Scientist: How does a nanobody grip a largely helical surface where arginines and acidic side chains surround a few hydrophobic ones? That is the problem posed by this DUF3310 domain-containing protein from Bifidobacterium.

The target sequence is: MNKHWVNDPINSPDHYTRSHPGMECIDLTVDTSFCMGNAIKYLWRYHSKGRPVEDLEKARWYLCRCIERGERIAWTRQQRDMLSRLIGQAETVVDCPEYRVWRGIALGDLDSALYDLDQLIEQEENQ

The starting nanobody is: EVQLVESGGGLVQAGGSLRLSCAASGFTVSRNKMTWYRQAPGKEREWVAAISYHGITTYADSVKGRFTISRDNSKNTVYLQMNSLKPEDTAVYYCNVALLTGNFSLEEYWGQGTQVTVSS

This is the structural model for those sequences.
């Protein structure tokens, strides 16, 4: 039996959790750096914990650490497939900061991902 | 078809300058992070400079203050202006992009490289 942190998100349905059927966060983060893994974790879950701005700010903190450390990401094939599905699912939504954050992470454009994450935080603060 | 073609390399004396160009086709430079790498003989390829989708530039510590990355969207071209060149800058310089191609496939592309040789 697989152990994973999101094995029953049904009681907290939101746009993000409903958009990721059949994918688990650990499968994306398992081979990343500690900071990148945490940035992804908080970005993955921010809709489902009731404190979206706080989670996005945690994601921001770890993303800044990745940039500061000069991290270069080499995705495995499995990770690239997962990122492509996440980005492809978001493509049908109006151009929004969340799509651009995932796109930036997937393409290794972390400075742009940070810029778009700040836009996402502002958007969530105004909800 | 995605292509990256580097040019502008050559032989230059220490303290001199060169401008490298990376002409891109098959995608739009201004919508993607563009990166320069270099590889000296017997060494691993190392990151040199990047310009992000939003236009943010970053540099390796060894070239900061001497090299400038820029882009010309009308020519779909990225540049690396290299000033105050040193013999340790001798390398083949490569342009790089990662793209989401059709069906959201994540692919990475490299140019053929251009040789820069800095003599003392």
């Amino acid at each position: 039996m697989n152990k994973h942190w999101v094995n029953d998100p049904i009681n907290s349905p939101d746009h993000y959790t409903r958009s990721h059927p059949g994918m688990e966060c650990i499968d994306l983060t398992v081979d990343t750096s500690f900071c990148m893994g945490n940035a992804i974790k908080y970005l993955w879950r921010y809709h489902s914990k009731g404190r979206p701005v706080e989670d996005l700010e945690k994601a921001r903190w770890y993303l800044c650490r990745c940039i500061e450390r000069g991290e270069r990401i080499a995705w495995t094939r499995q990770q690239r497939d997962m990122l492509s599905r996440l980005i492809g699912q978001a493509e049908t939504v109006v151009d929004c900061p969340e799509y651009r954050v995932w796109r930036g992470i997937a393409l290794g454009d972390l400075d742009s991902a940070l810029y778009d994450l700040d836009q996402l935080i502002e958007q969530e603060e105004n909800q | 078809e995605v292509q990256l073609v580097e040019s502008g390399g050559g032989l230059v004396q220490a303290g001199g300058s060169l401008r490298l160009s990376c002409a891109a086709s098959g995608f739009t430079v201004s919508r993607n992070k563009m990166t320069w790498y270099r590889q000296a003989p017997g060494k691993e390829r190392e990151w040199v400079a990047a310009i992000s989708y939003h236009g943010i530039t970053t540099y390796a510590d060894s070239v900061k203050g001497r090299f400038t990355i820029s882009r010309d969207n009308s020519k779909n071209t990225v540049y690396l202006q290299m000033n105050s060149l040193k013999p340790e800058d001798t390398a083949v310089y490569y342009c790089n992009v990662a793209l989401l191609t059709g069906n959201f496939s994540l692919e990475e592309y490299w140019g053929q490289g251009t040789q820069v040789t800095v003599s003392s």

Colleague: Every structure and outcome here is computed, not measured. Numbering runs sequentially along each chain, without an antibody scheme. Initially, the binder's CDR1 reaches target Arg103, Gly108 and Asp109, its CDR2 lies along target Asp109 to Asp116, and its CDR3 covers target Ile87, Ala106 and Leu107.

Scientist: The first step mutates the binder with Lys33→Ile in CDR1 and His54→Tyr in CDR2. Briefly, the effect on binding?

Colleague: Essentially none is predicted, so the start remains the incumbent. Ile33 gives up lysine's hydrogen bond to the backbone of target Gly108, keeps touching Asp109 and adds Leu107. Tyr54 reproduces histidine's contacts with target Ser112, Tyr115 and Asp116. Binder Glu108 also gains a salt bridge to target Arg80. Gains and losses may cancel.

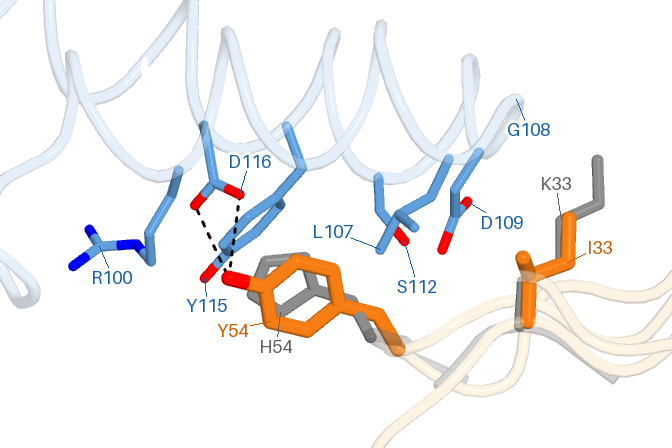
His54→Tyr and Lys33→Ile near target Leu107, Asp109, Ser112 and Asp116, with old side chains gray, new ones orange and target residues blue. Dashes in these pictures mark polar contacts in a single prediction; some don't hold up in repeat predictions, and the text doesn't count them.

Scientist: Is Ser52→Phe in CDR2, with Leu99→Tyr in CDR3, bad news for binding?

Colleague: Yes, very bad in the prediction. Ser52 hydrogen-bonds to target Ser112, while Leu99 only grazes target Leu107. The variant cannot be placed reliably, so there are no new contacts to read. A phenyl ring may not fit where the small hydroxyl sits, though this pair alone cannot assign blame.

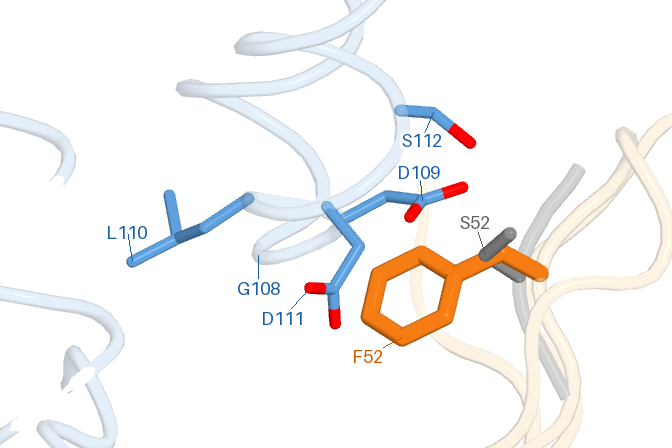
Ser52→Phe near target Asp109, Asp111 and Ser112, with the variant laid onto the earlier pose.

Scientist: Would Lys33→Ala with Ser52→Lys bind any differently from the incumbent?

Colleague: Yes, far more weakly, the model suggests. Again no dependable pose emerges. Alanine cannot supply the side-chain bond to target Gly108, and lysine replaces the serine bonded to target Ser112. Since losing Lys33 is tolerated in the first step, I suspect position 52 needs to stay small.

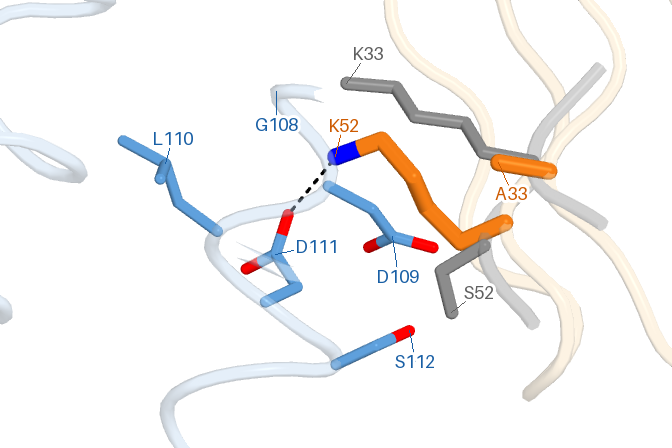
Ser52→Lys and Lys33→Ala beside target Gly108, Asp109 and Ser112.

Scientist: What would you expect from Lys33→Tyr with Leu100→Phe in CDR3?

Colleague: Probably weaker binding. Tyr33 trades the hydrogen bond to target Gly108 for one to Arg72 and lies against Gly108 and Asp109. Phe100 keeps leucine's contact with target Ile87 and adds Ser84. However, binder Arg31 loses its backbone bond to target Arg103, so the larger rings may nudge CDR1 out of position.

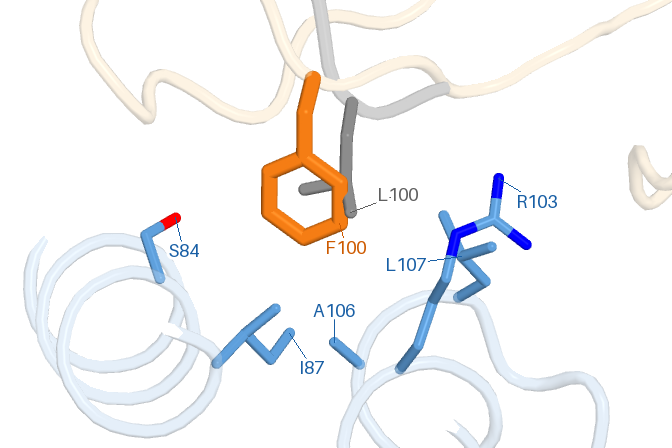
Leu100→Phe among target Ser84, Ile87 and Leu107.

Scientist: Does the variant with Leu100→Glu and Leu106→Gln, both in CDR3, bind more tightly?

Colleague: No, less tightly, by prediction. Glu100 leaves target Ile87 and only brushes Arg103 and Leu107. Gln106 touches target Leu107 and bonds to its backbone, but loses leucine's contacts with Arg80 and Ala106. Binder Phe104 also lets go of target Ser84 and Gly88. Polar groups seem poor substitutes on this hydrophobic patch.

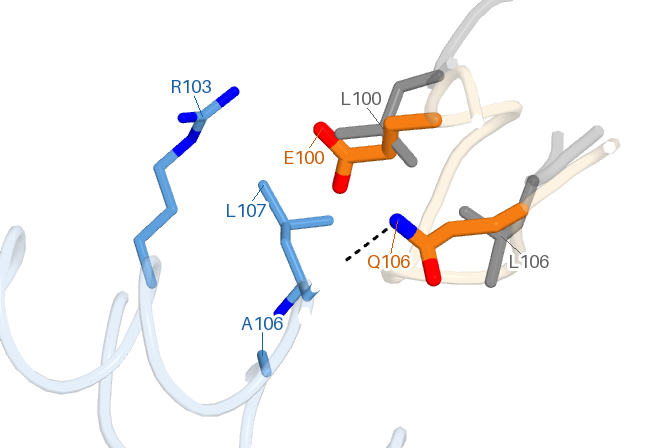
Leu106→Gln and Leu100→Glu near target Arg103, Ala106 and Leu107, with the old binder laid onto the new pose.

Scientist: Asn32→Asp in CDR1 with Leu106→Phe: what happens to binding?

Colleague: The prediction is that it suffers. Asp32 turns a hydrogen bond with target Arg103 into a salt bridge, and Phe106 adds target Leu83 to leucine's contacts. Binder Tyr53 and Leu100 also gain contact with target Arg100 and Leu107, respectively. These changes look favorable and do not explain the result.

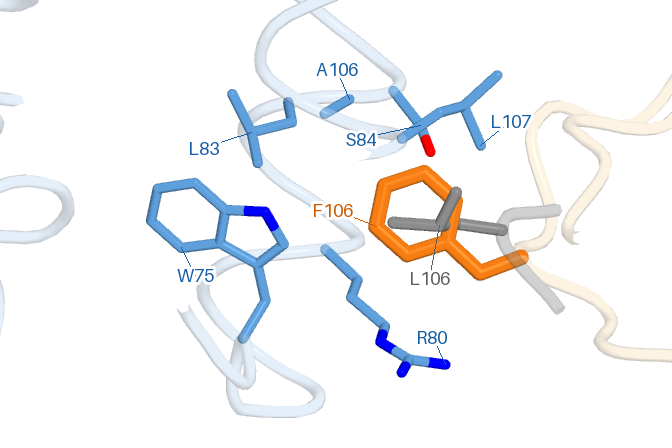
Leu106→Phe among target Arg80, Leu83, Ala106 and Leu107.

Scientist: Is Lys33→Ile with Leu106→Ile bad for binding?

Colleague: No, it is predicted to help, and this becomes the incumbent. Ile33 rests against target Asp109 without lysine's bond to Gly108. Ile106 keeps the contacts with target Arg80, Ala106 and Leu107 and adds a backbone hydrogen bond to Arg80. Its branching may seat the loop better while preserving hydrophobic size, but neither mutation is tested alone.

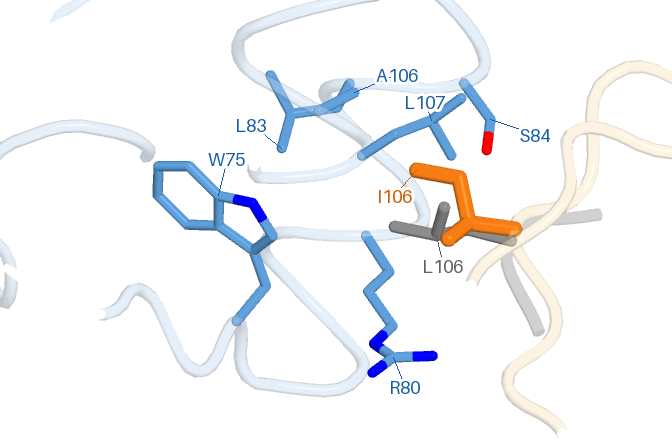
Leu106→Ile among target Arg80, Ala106 and Leu107.

Scientist: Would Ile33→Tyr, with Tyr53→Lys in CDR2, change how this incumbent binds?

Colleague: Yes, the computed binding is far weaker. Tyr33 spreads from target Asp109 onto Gly108. Lys53 brings positive charge near target Arg103 and keeps the backbone bond to Asp109, but touches Ser112 without bonding to it. Binder Ser52 and His54 lose their bonds to that serine too, and Arg31 loses its bond to target Arg103. That last loss also accompanies the earlier Tyr33, which makes the ring a suspect.

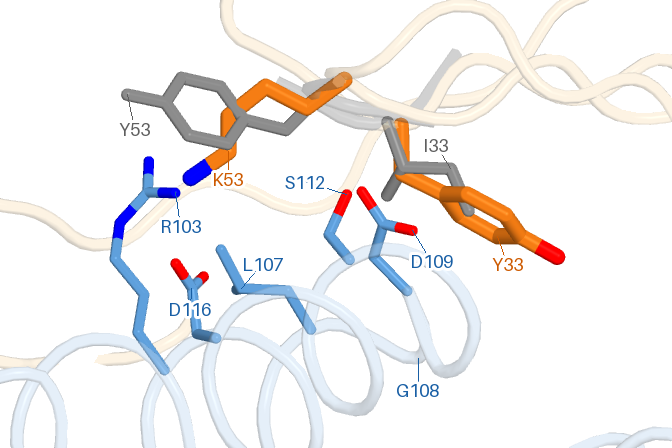
Tyr53→Lys and Ile33→Tyr near target Arg103, Gly108, Asp109 and Ser112.

Scientist: What should Tyr53→Met, with Glu108→Gly in CDR3, do to binding strength?

Colleague: Probably reduce it. Met53 preserves the backbone bonds to target Asp109 and Ser112. Gly108 cannot make the salt bridge that the incumbent's glutamate forms with target Arg80, and binder Ile106 loses its backbone bond to the same arginine. The weakened hold on Arg80 seems the likelier cause.

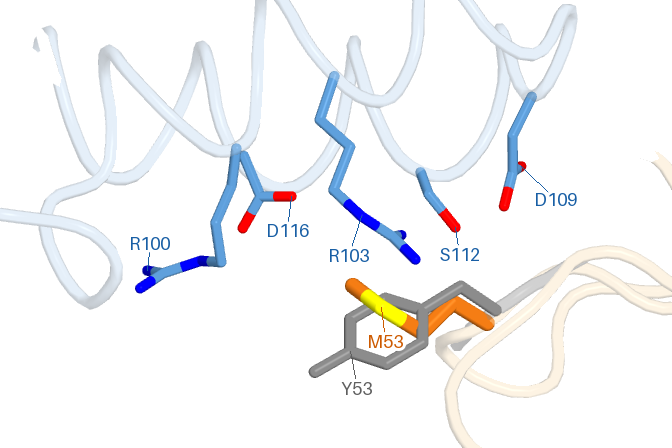
Tyr53→Met near target Arg103, Asp109 and Ser112.

Scientist: Does the His54→Tyr and Leu99→Tyr variant bind more tightly than the incumbent?

Colleague: Yes, it is predicted to, and both mutations carry forward. Tyr54, like histidine, lies against target Ser112, Tyr115 and Asp116, bonding to Ser112 through its backbone and also to Asp116. Tyr99 still only skims target Leu107, which binder Ala98 now contacts. Meanwhile, binder Asn32 and Ile106 lose their bonds to target Arg103 and Arg80, respectively, so the contacts hardly explain the gain. Tolerance of Tyr99 here does point toward Phe52 as the earlier problem.

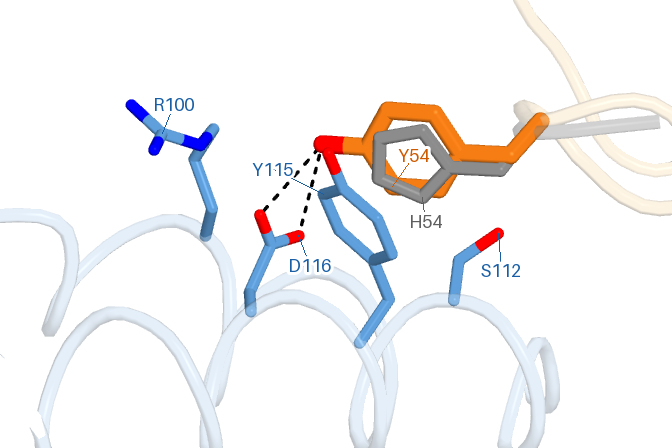
His54→Tyr beside target Ser112, Tyr115 and Asp116.

Scientist: In short, Tyr53→Gln with Ile106→Phe?

Colleague: A large drop in predicted binding. Tyr53 now leans on target Arg103, with backbone bonds to Asp109 and Ser112. Gln53 loses those bonds and scarcely reaches the arginine. Phe106 adds target Ser84 and Leu107 to isoleucine's contacts with Arg80 and Ala106. Both variants with Phe106 fare worse despite its wider contact, so its bulk may displace the binder.

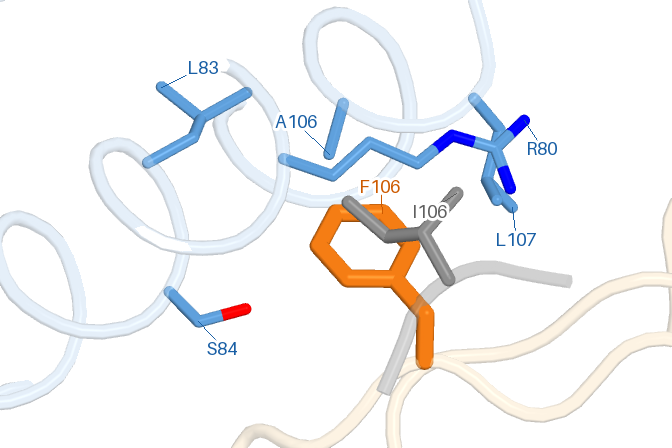
Ile106→Phe among target Arg80, Ser84, Ala106 and Leu107.

Scientist: Is Tyr53→Lys, with Phe104→Lys in CDR3, bad news?

Colleague: No, good news in the model, and it becomes the incumbent. Lys53 sits near target Arg100 and Arg103, but keeps the backbone bonds to Asp109 and Ser112 and forms a salt bridge with Asp116. Lys104 exchanges phenylalanine's packing against target Ser84, Ile87, Gly88 and Glu91 for a salt bridge to Glu91, retaining the backbone bond to Ser84. Binder Asn32 regains target Arg103, while Ile106 leaves target Ala106. The earlier Lys53 variant lacks the Asp116 bridge, so lysine may pay off only when it reaches an acidic partner.

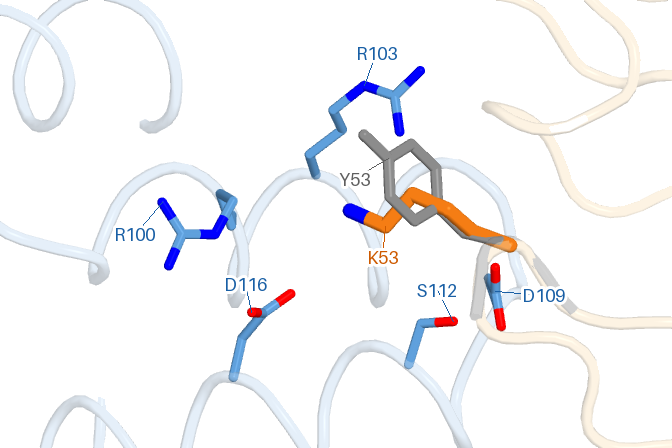
Tyr53→Lys among target Arg100, Arg103, Ser112 and Asp116.

Scientist: Would Tyr54→Phe with Leu100→Arg alter binding?

Colleague: Yes, it is expected to be much weaker. No trustworthy pose appears. Phe54 lacks the hydroxyl that can bond to target Asp116, and Arg100 puts a positive charge where the binder's leucine touches target Ile87 and Arg103. Either could be responsible.

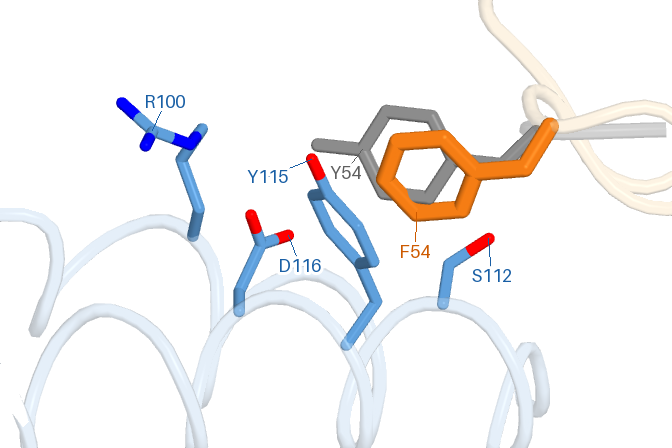
Tyr54→Phe near target Ser112, Tyr115 and Asp116, with the variant laid onto the earlier pose.

Scientist: What do you expect from Tyr54→Phe with Ser105→Val in CDR3?

Colleague: Probably a severe weakening. Phe54 still touches target Ser112 and Tyr115 but loses the hydrogen bonds to Ser112 and Asp116. Val105, like the serine, is marginal, just brushing target Ser84. Binder Arg31 and Asn32 both lose their bonds to target Arg103. Both Phe54 variants fall sharply, suggesting that this ring needs a hydrogen-bond donor, as histidine and tyrosine provide.

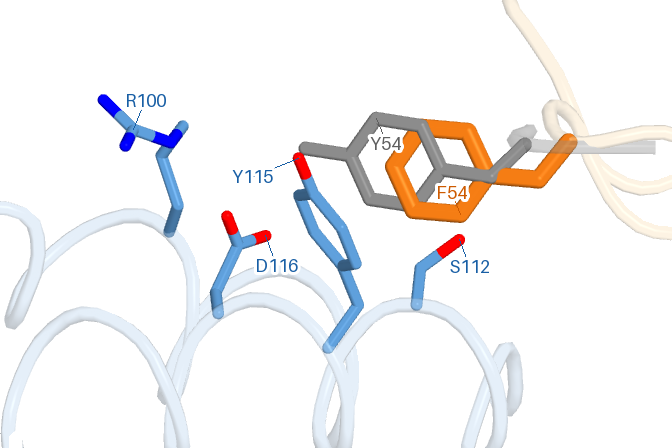
Tyr54→Phe beside target Ser112, Tyr115 and Asp116.

Scientist: Does Asn32→Ile with Ser105→Asn give tighter binding?

Colleague: No, the prediction is looser. Ile32 swaps the hydrogen bond to target Arg103 for contact with Leu107, and binder Arg31 loses its bond to Arg103 too. Asn105 stays peripheral, near target Ser84. Binder Glu108 regains its salt bridge to target Arg80, but apparently that cannot make up for CDR1 releasing Arg103.

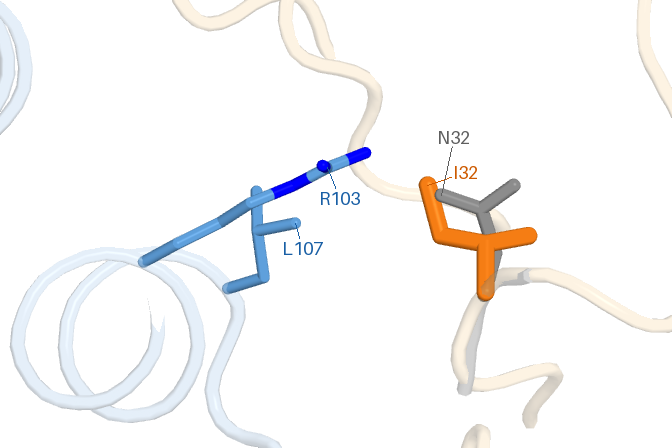
Asn32→Ile near target Arg103 and Leu107.

Scientist: Which design comes out best overall?

Colleague: The one carrying Lys33→Ile, Tyr53→Lys, His54→Tyr, Leu99→Tyr, Phe104→Lys and Leu106→Ile. It is predicted to bind far better than the start, with a confidently modelled interface.

Its sequence is: EVQLVESGGGLVQAGGSLRLSCAASGFTVSRNIMTWYRQAPGKEREWVAAISKYGITTYADSVKGRFTISRDNSKNTVYLQMNSLKPEDTAVYYCNVAYLTGNKSIEEYWGQGTQVTVSS

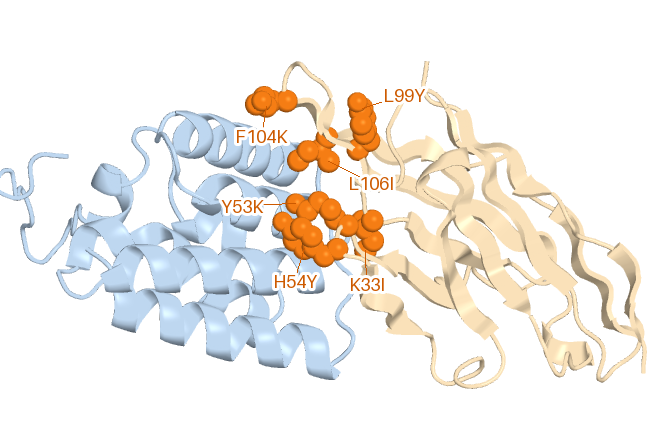
The final complex, with the target pale blue, the binder pale orange and side chains that differ from the start as orange spheres.

Scientist: So what does this target want from a binder?

Colleague: The predictions favor a CDR2 hydrogen-bonded to target Asp109, Ser112 and Asp116, with a small serine at binder position 52 and a ring that can donate a hydrogen bond at 54. They favor lysines at 53 and 104 when these reach target Asp116 and Glu91. In CDR1, the Arg31 backbone and a neutral, polar Asn32 hold target Arg103, with isoleucine at 33. In CDR3, medium aliphatic side chains suit 100 and 106, against target Ile87 and Arg80, and Glu108 seems worth keeping.

They disfavor bulk at binder position 52, tyrosine at 33, phenylalanine at 54, and aromatic or polar replacements at 100 and 106. Because the mutations come in pairs, each of these preferences remains an inference.